The target is a BLUF domain-containing protein from Acetobacteraceae.

Target sequence: MRLCQLIYTSRPFGFNAPMLDDILTTARALNAQHGITGALICRADMFMQMLEGPRAAVTETFGRILADDRHIDVALLHVGDTPERIFPDWTMRDDPPQSWMWNQAEVREGAMQEASAAAAYSVFRRLSRIPPERRAV

Starting binder sequence: KKKQLKQLIKQIYSIGNGLLRIDDDDMSEEQAKRVAKLIAKYFKKKKRKIFGDDDGDDFFFFVFNFFYYFLYLKKN

The predicted pose of the binder on its target:
């Protein structure tokens, strides 16, 4: 089976904790149905998300993300093939607190959206090695 | 205004280039049309926000055909 990994950034419109909970709940249900795994990083006013799974499912999910009115400034940072998932047990891993990621000032200055594909991938790969504070969903 | 349009077109090509790296997929024609429509809707809205224009349907079909070609027609 061919697996695709996709990383994008966006700027959520009017972000708050209930909105994040709703996004994660919806993503987890839909990703389970379409065989998609991944993680969502939320810092200040930016999302960065990795999706991994069947290419057609990942591509259509990205199209729905583009059309979603709850965020703007979607930028595709990485798309590639992978021999295996790095988040195999996560329909969507949520954003844990980590000191090695971009800080709030860096995010507000655009560090996440300006990240190279390699830098973005490295952040998610490092995240995948950290034990979760919550059970996988 | 020309600089902003060039930047918008560059974003379209950037997403297209990313999707072209996915060349062995099983995307059906129906699925490719759905995705192309979603992407075209996004860029139509973005162009309207930048320029406040009334040319949205022509731009929509340009973006739709661009992505439909690369998602499906090029491979089939």
């Amino acid at each position: 089976m061919r697996l695709c990994q996709l990383i994008y950034t966006s700027r959520p419109f009017g972000f708050n904790a209930p909105m994040l909970d709703d996004i994660l709940t919806t993503a987890r249900a839909l990703n389970a149905q379409h065989g998609i795994t991944g993680a969502l990083i939320c810092r200040a006013d930016m999302f960065m998300q990795m999706l991994e799974g069947p290419r057609a499912a990942v591509t259509e999910t990205f199209g729905r993300i583009l059309a979603d009115d709850r965020h703007i400034d979607v930028a595709l940072l990485h798309v590639g093939d992978t021999p295996e998932r790095i988040f195999p047990d996560w329909t969507m891993r949520d954003d844990p607190p980590q000191s090695w990621m971009w800080n709030q000032a860096e995010v507000r200055e655009g560090a996440m959206q300006e990240a190279s594909a390699a830098a973005a991938y490295s952040v998610f790969r490092r995240l995948s090695r950290i034990p979760p504070e919550r059970r996988a969903v | 205004k020309k600089k902003q349009l060039k930047q918008l077109i560059k974003q379209i090509y950037s997403i297209g280039n990313g999707l072209l790296r996915i060349d062995d997929d099983d995307m059906s024609e129906e699925q490719a049309k759905r995705v192309a429509k979603l992407i075209a809707k996004y860029f139509k809205k973005k162009k309207r926000k930048i320029f406040g224009d009334d040319d949205g349907d022509d731009f929509f079909f340009f973006v739709f055909n661009f992505f439909y070609y690369f998602l499906y027609l090029k491979k089939n």

All structures here are computer models, and the effects on binding are estimates that no experiment has checked.

The first round made the change K45R in the binder's second helix, and the design ranked higher. K45 had formed a salt bridge with target D69, whereas arginine lay against D69 and hydrogen-bonded to the backbone of target A67. Its broad guanidinium group may suit the exposed carbonyls at the end of this target helix. This design became the baseline, the best so far, on which further changes were built.

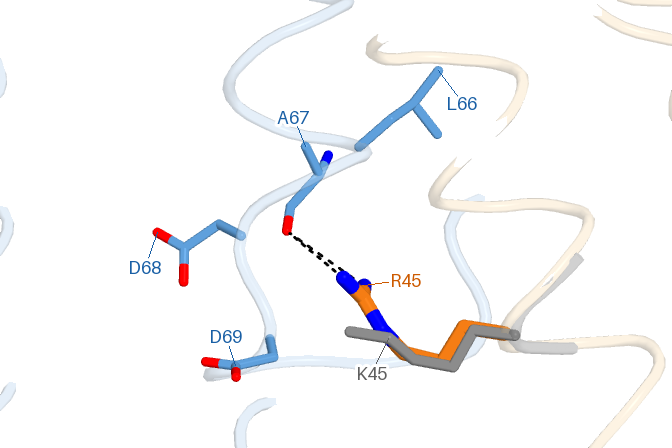
K45R beside target L66, A67, D68 and D69, with the old side chain in gray, the new one in orange and target residues in blue. These views use one predicted model apiece and draw its polar contacts as dashes; the text goes by what most predictions agree on, which may be fewer bonds.

Round 2 combined K2E, L38N and N65K, which together were predicted to be advantageous and were carried forward. Only position 38, in the second helix, touched the target. Asparagine kept leucine's contacts with target G63 and A67 but left R64, and binder R34 no longer sat near that like-charged arginine. Less repulsion may have helped, though no single change could be credited.

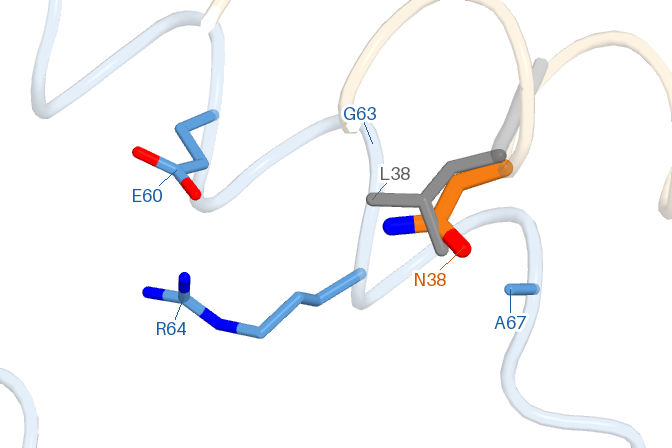
L38N with target E60, G63, R64 and A67.

N38K, in round 3, ranked far lower. Asparagine had rested on target G63 and A67, but with lysine the complex could not be modeled reliably. A long, positive side chain may be a poor match so close to target R64.

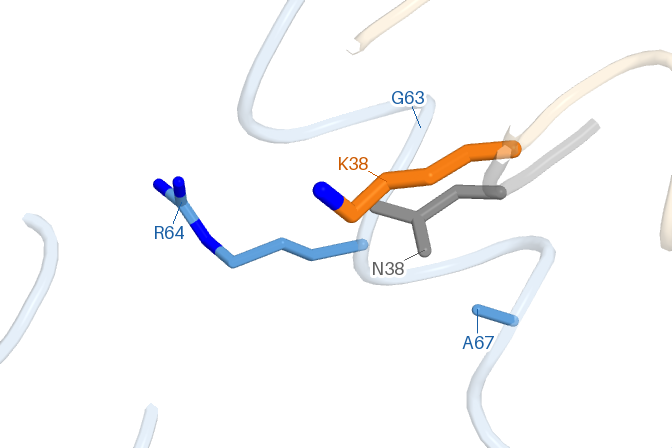
N38K with target G63, R64 and A67.

In round 4, Q4E came with the reversions N38L and R45K, and the design ranked lower. Position 4 made no lasting contact either way. L38 again touched target R64, and the repulsion between binder R34 and R64 returned. K45 regained its salt bridge with target D69 but lacked arginine's hydrogen bonds to the backbone of L66 and A67. This agreed with the earlier rounds without separating the changes.

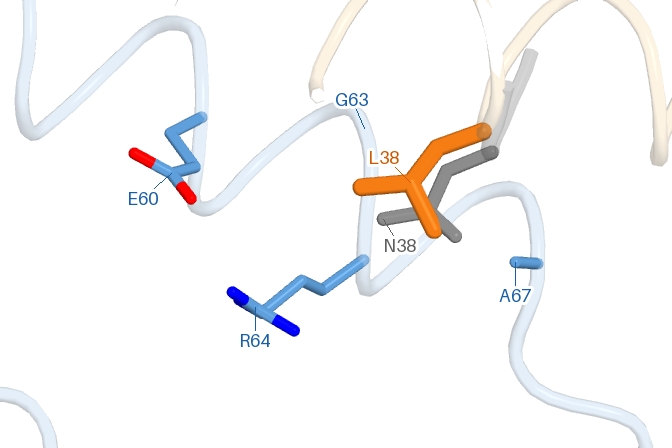
N38L with target E60, G63, R64 and A67.

Round 5 paired R21S, late in the binder's first helix, with D23S in the following loop, and the result ranked higher. In the baseline, R21 had only grazed target V79, and D23 target R55. S21 remained peripheral, but S23 made a backbone hydrogen bond to R55, and binder D24 settled against the same arginine. The smaller side chains may have let the loop approach more closely. Both serines joined the baseline.

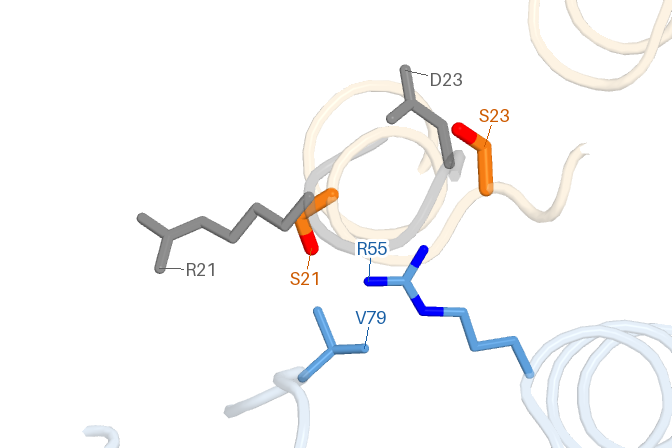
R21S and D23S with target R55 and V79.

Q31G and L71R were predicted to be tolerated in round 6, with no clear gain, so the baseline stayed. Glycine gave up the second helix's hydrogen bond from Q31 to target E60, and arginine lost the third helix's faint contact from L71 to target T59. A new backbone hydrogen bond from binder S21 to target R55 may have compensated.

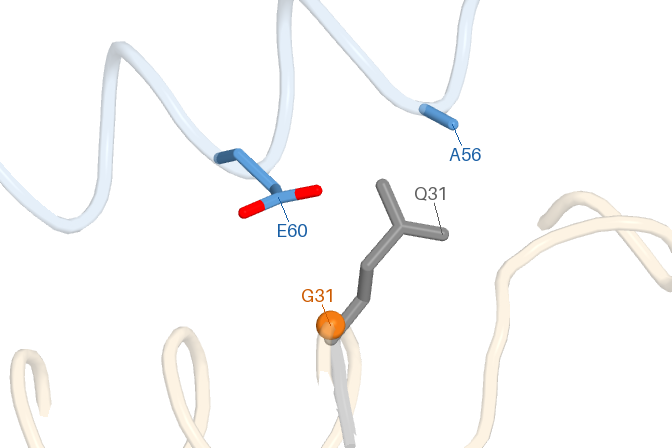
Q31G with target A56 and E60.

Round 7 tried L19Y with L71K, a pair predicted to be highly damaging. L19, in the first helix, had nestled against target T59 and F62, while tyrosine reached only T59. K71 made no lasting contact. Binder I22 also lost target G80, and S23 and D24 lost their contacts with R55. Since a positive residue at 71 had been tolerated in round 6, the bulky tyrosine was the likelier cause, though it was not tested alone.

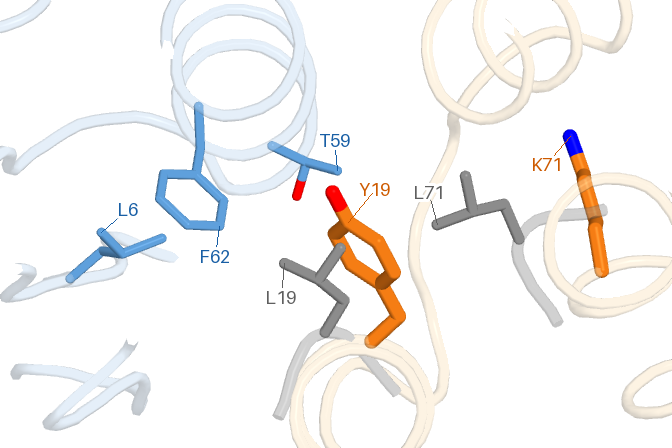
L19Y and L71K with target L6, T59 and F62.

With S14Y, I22L and A40G, round 8 ranked lower. Y14 gave the first helix a new contact with target L76, including a hydrogen bond to its backbone, and position 40 stayed clear of the target. However, I22 had fitted among target C4, R55, V79 and G80, and leucine kept only C4 and V79. Binder S23 also lost its bond to R55. These losses may have outweighed the new contact.

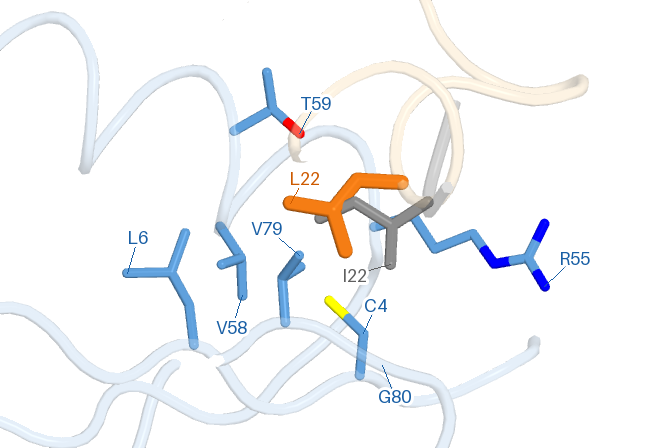
I22L with target C4, R55, V79, G80 and nearby residues.

Round 9 tested Q31E alone, and it was predicted to be damaging. Glutamine's hydrogen bond to target E60 gave way to two neighboring negative charges. As glycine had been tolerated here in round 6, repulsion probably mattered more than the missing bond.

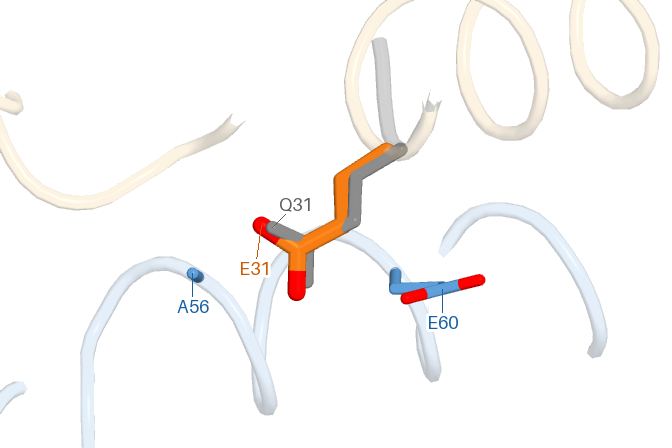
Q31E with target A56 and E60.

G18K, I22L and Q31E together ranked lower in round 10. G18, in the first helix, had only brushed target L76 and V79, whereas lysine lay against L76 and L77. Binder I15, S21 and S23 gained contacts with target L76, V79 and D81, respectively. Against that, E31 again faced target E60, L22 missed G80, and the binder lost the contacts of L19 with T59 and S23 with R55. The effect of K18 itself remained unclear.

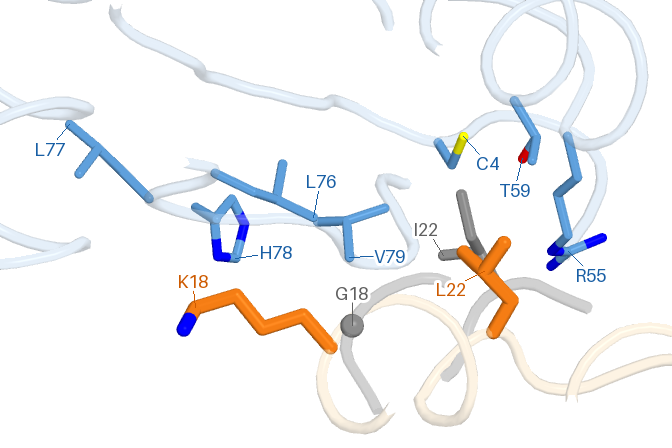
G18K and I22L with target C4, R55, L76, L77, V79 and nearby residues.

In round 11, R34E ranked about level with the baseline and was not adopted. R34, in the second helix, had formed a salt bridge with target E60. Glutamate made no persistent contact, while binder Q31 leaned more against E60. The salt bridge therefore seemed dispensable, as exposed ones often are.

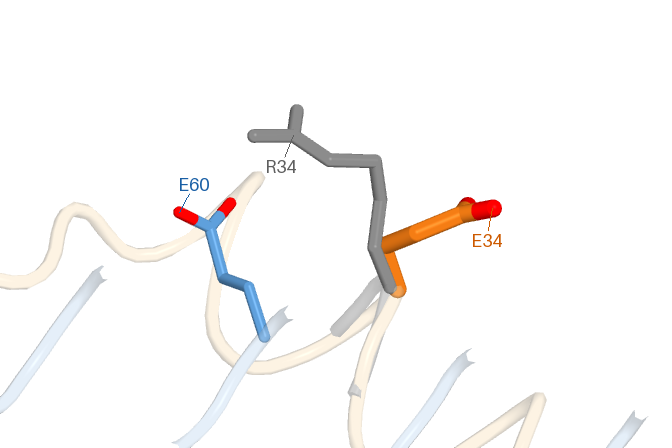
R34E with target E60.

I22L on its own, in round 12, was predicted to be damaging. Leucine still touched target C4, V79 and G80 but lost R55, as did binder D24. The two side chains are the same size, so isoleucine's branch near the backbone probably fitted this site better. All three designs with L22 ranked lower, although the lost contacts varied.

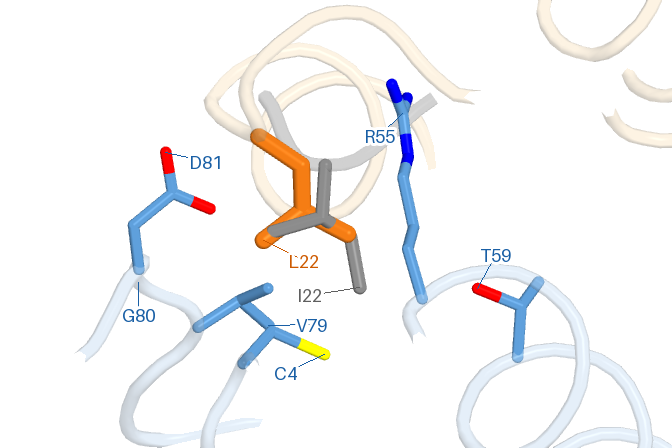
I22L with target C4, R55, V79, G80 and nearby residues.

Round 13 introduced Q7K, which was predicted to be tolerated and left the baseline in place. Neither residue at this early position in the first helix engaged the target, consistent with the unchanged ranking.

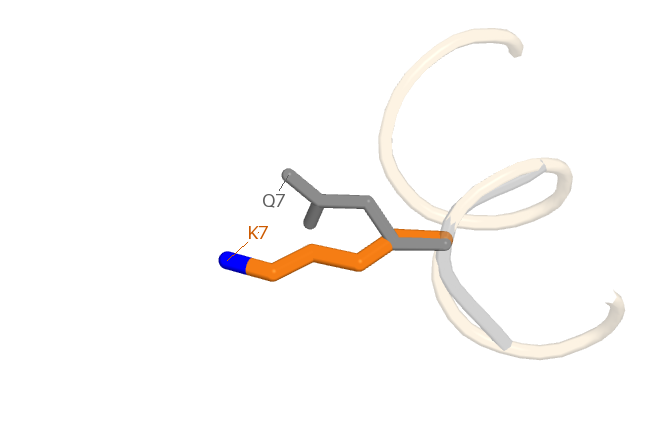
Q7K, with no target residue close enough to be drawn.

V35W ranked far lower in round 14. Valine, in the second helix, had sat against target T59 and E60. Tryptophan touched T59 and F62 and hydrogen-bonded to the T59 backbone, but binder L19, I22 and M27 lost target T59, R55 and A56, respectively. The large ring probably wedged its neighbors away from the target helix.

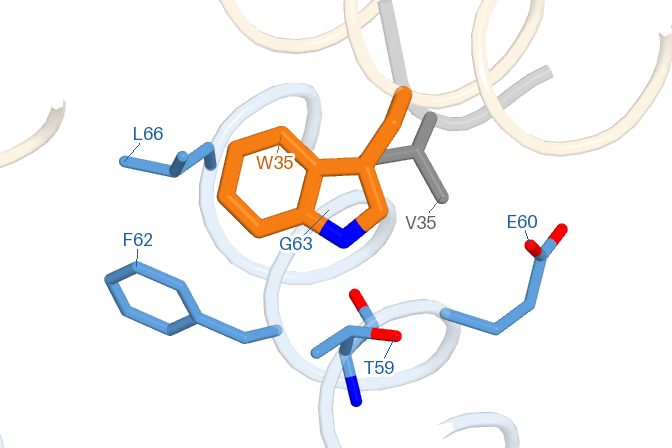
V35W with target T59, E60, F62, G63 and L66.

Round 15 combined I22T and Y42L and was predicted to be severely damaging. I22 had filled the site at target C4, R55, V79 and G80, while Y42, in the second helix, had covered target L66 and V74 and hydrogen-bonded to the V74 backbone. The variant had no dependable modeled arrangement, so its contacts could not be read. Shrinking two well-seated side chains may have removed too much nonpolar surface.

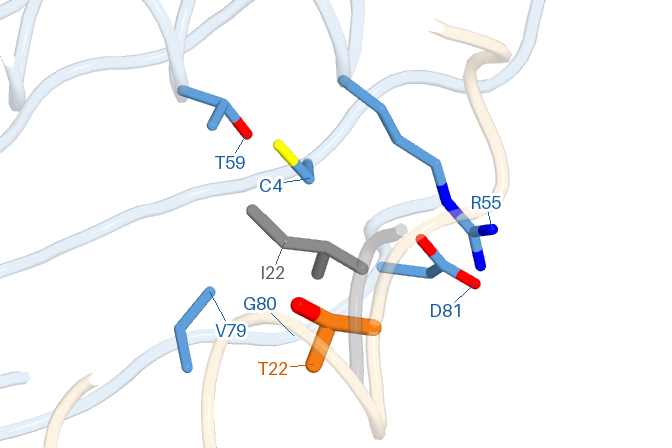
I22T with target C4, R55, V79, G80 and nearby residues, the variant being laid onto the earlier design's pose.

Y42S, in round 16, ranked far lower. Serine touched target L66 and hydrogen-bonded to its backbone, but lost both of tyrosine's interactions with V74. Contact with target R55 also passed from binder D24 to D25. Tyrosine's ring and distant hydroxyl apparently spanned a gap that serine could not.

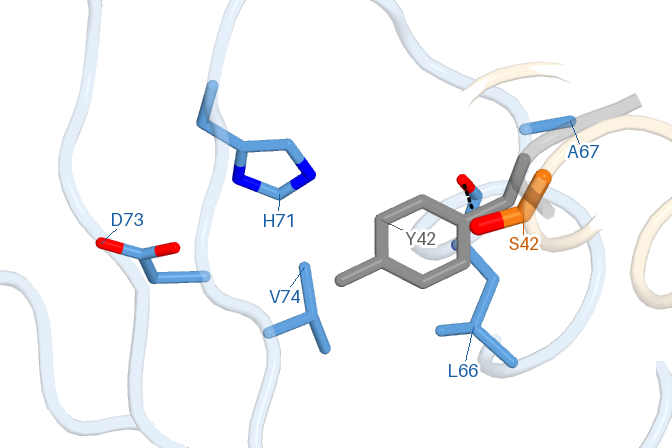
Y42S with target L66, A67, H71, D73 and V74.

The best design was the one from round 5, carrying K2E, R21S, D23S, L38N, K45R and N65K. It ranked far higher than the start, and its interface was predicted with confidence.

Final binder sequence: KEKQLKQLIKQIYSIGNGLLSISDDDMSEEQAKRVAKNIAKYFKRKKRKIFGDDDGDDFFFFVFKFFYYFLYLKKN

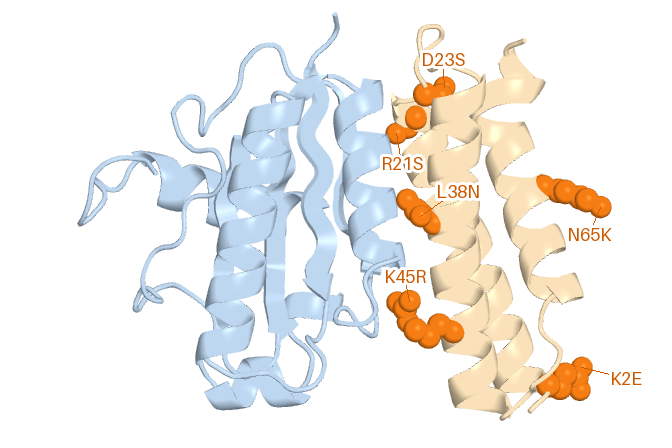
The final complex, with the target in pale blue, the binder in pale orange and side chains that differ from the start as orange spheres.

The predictions favored a binder that follows the target helix from R55 to A67 and reaches the adjacent strands with closely fitting nonpolar side chains. That meant isoleucine at 22 against target C4, R55, V79 and G80, leucine at 19 on T59 and F62, a compact valine at 35 on T59 and E60, and tyrosine at 42 across L66 and V74. Binder I15, M27 and I39 added packing but were never varied. At the edges, the models preferred arginine at 45 for the target backbone at L66 to D68 and, as parts of combined changes, asparagine at 38 and serines at 21 and 23. Binder Q31 and R34 appeared replaceable despite their bonds to target E60.

The predictions argued against added bulk at binder position 35 and probably 19, leucine at 22, a small residue at 42, glutamate at 31 beside target E60, and lysine at 38 near target R64. New contacts did not pay off in designs that also lost the existing fit around target R55 and T59.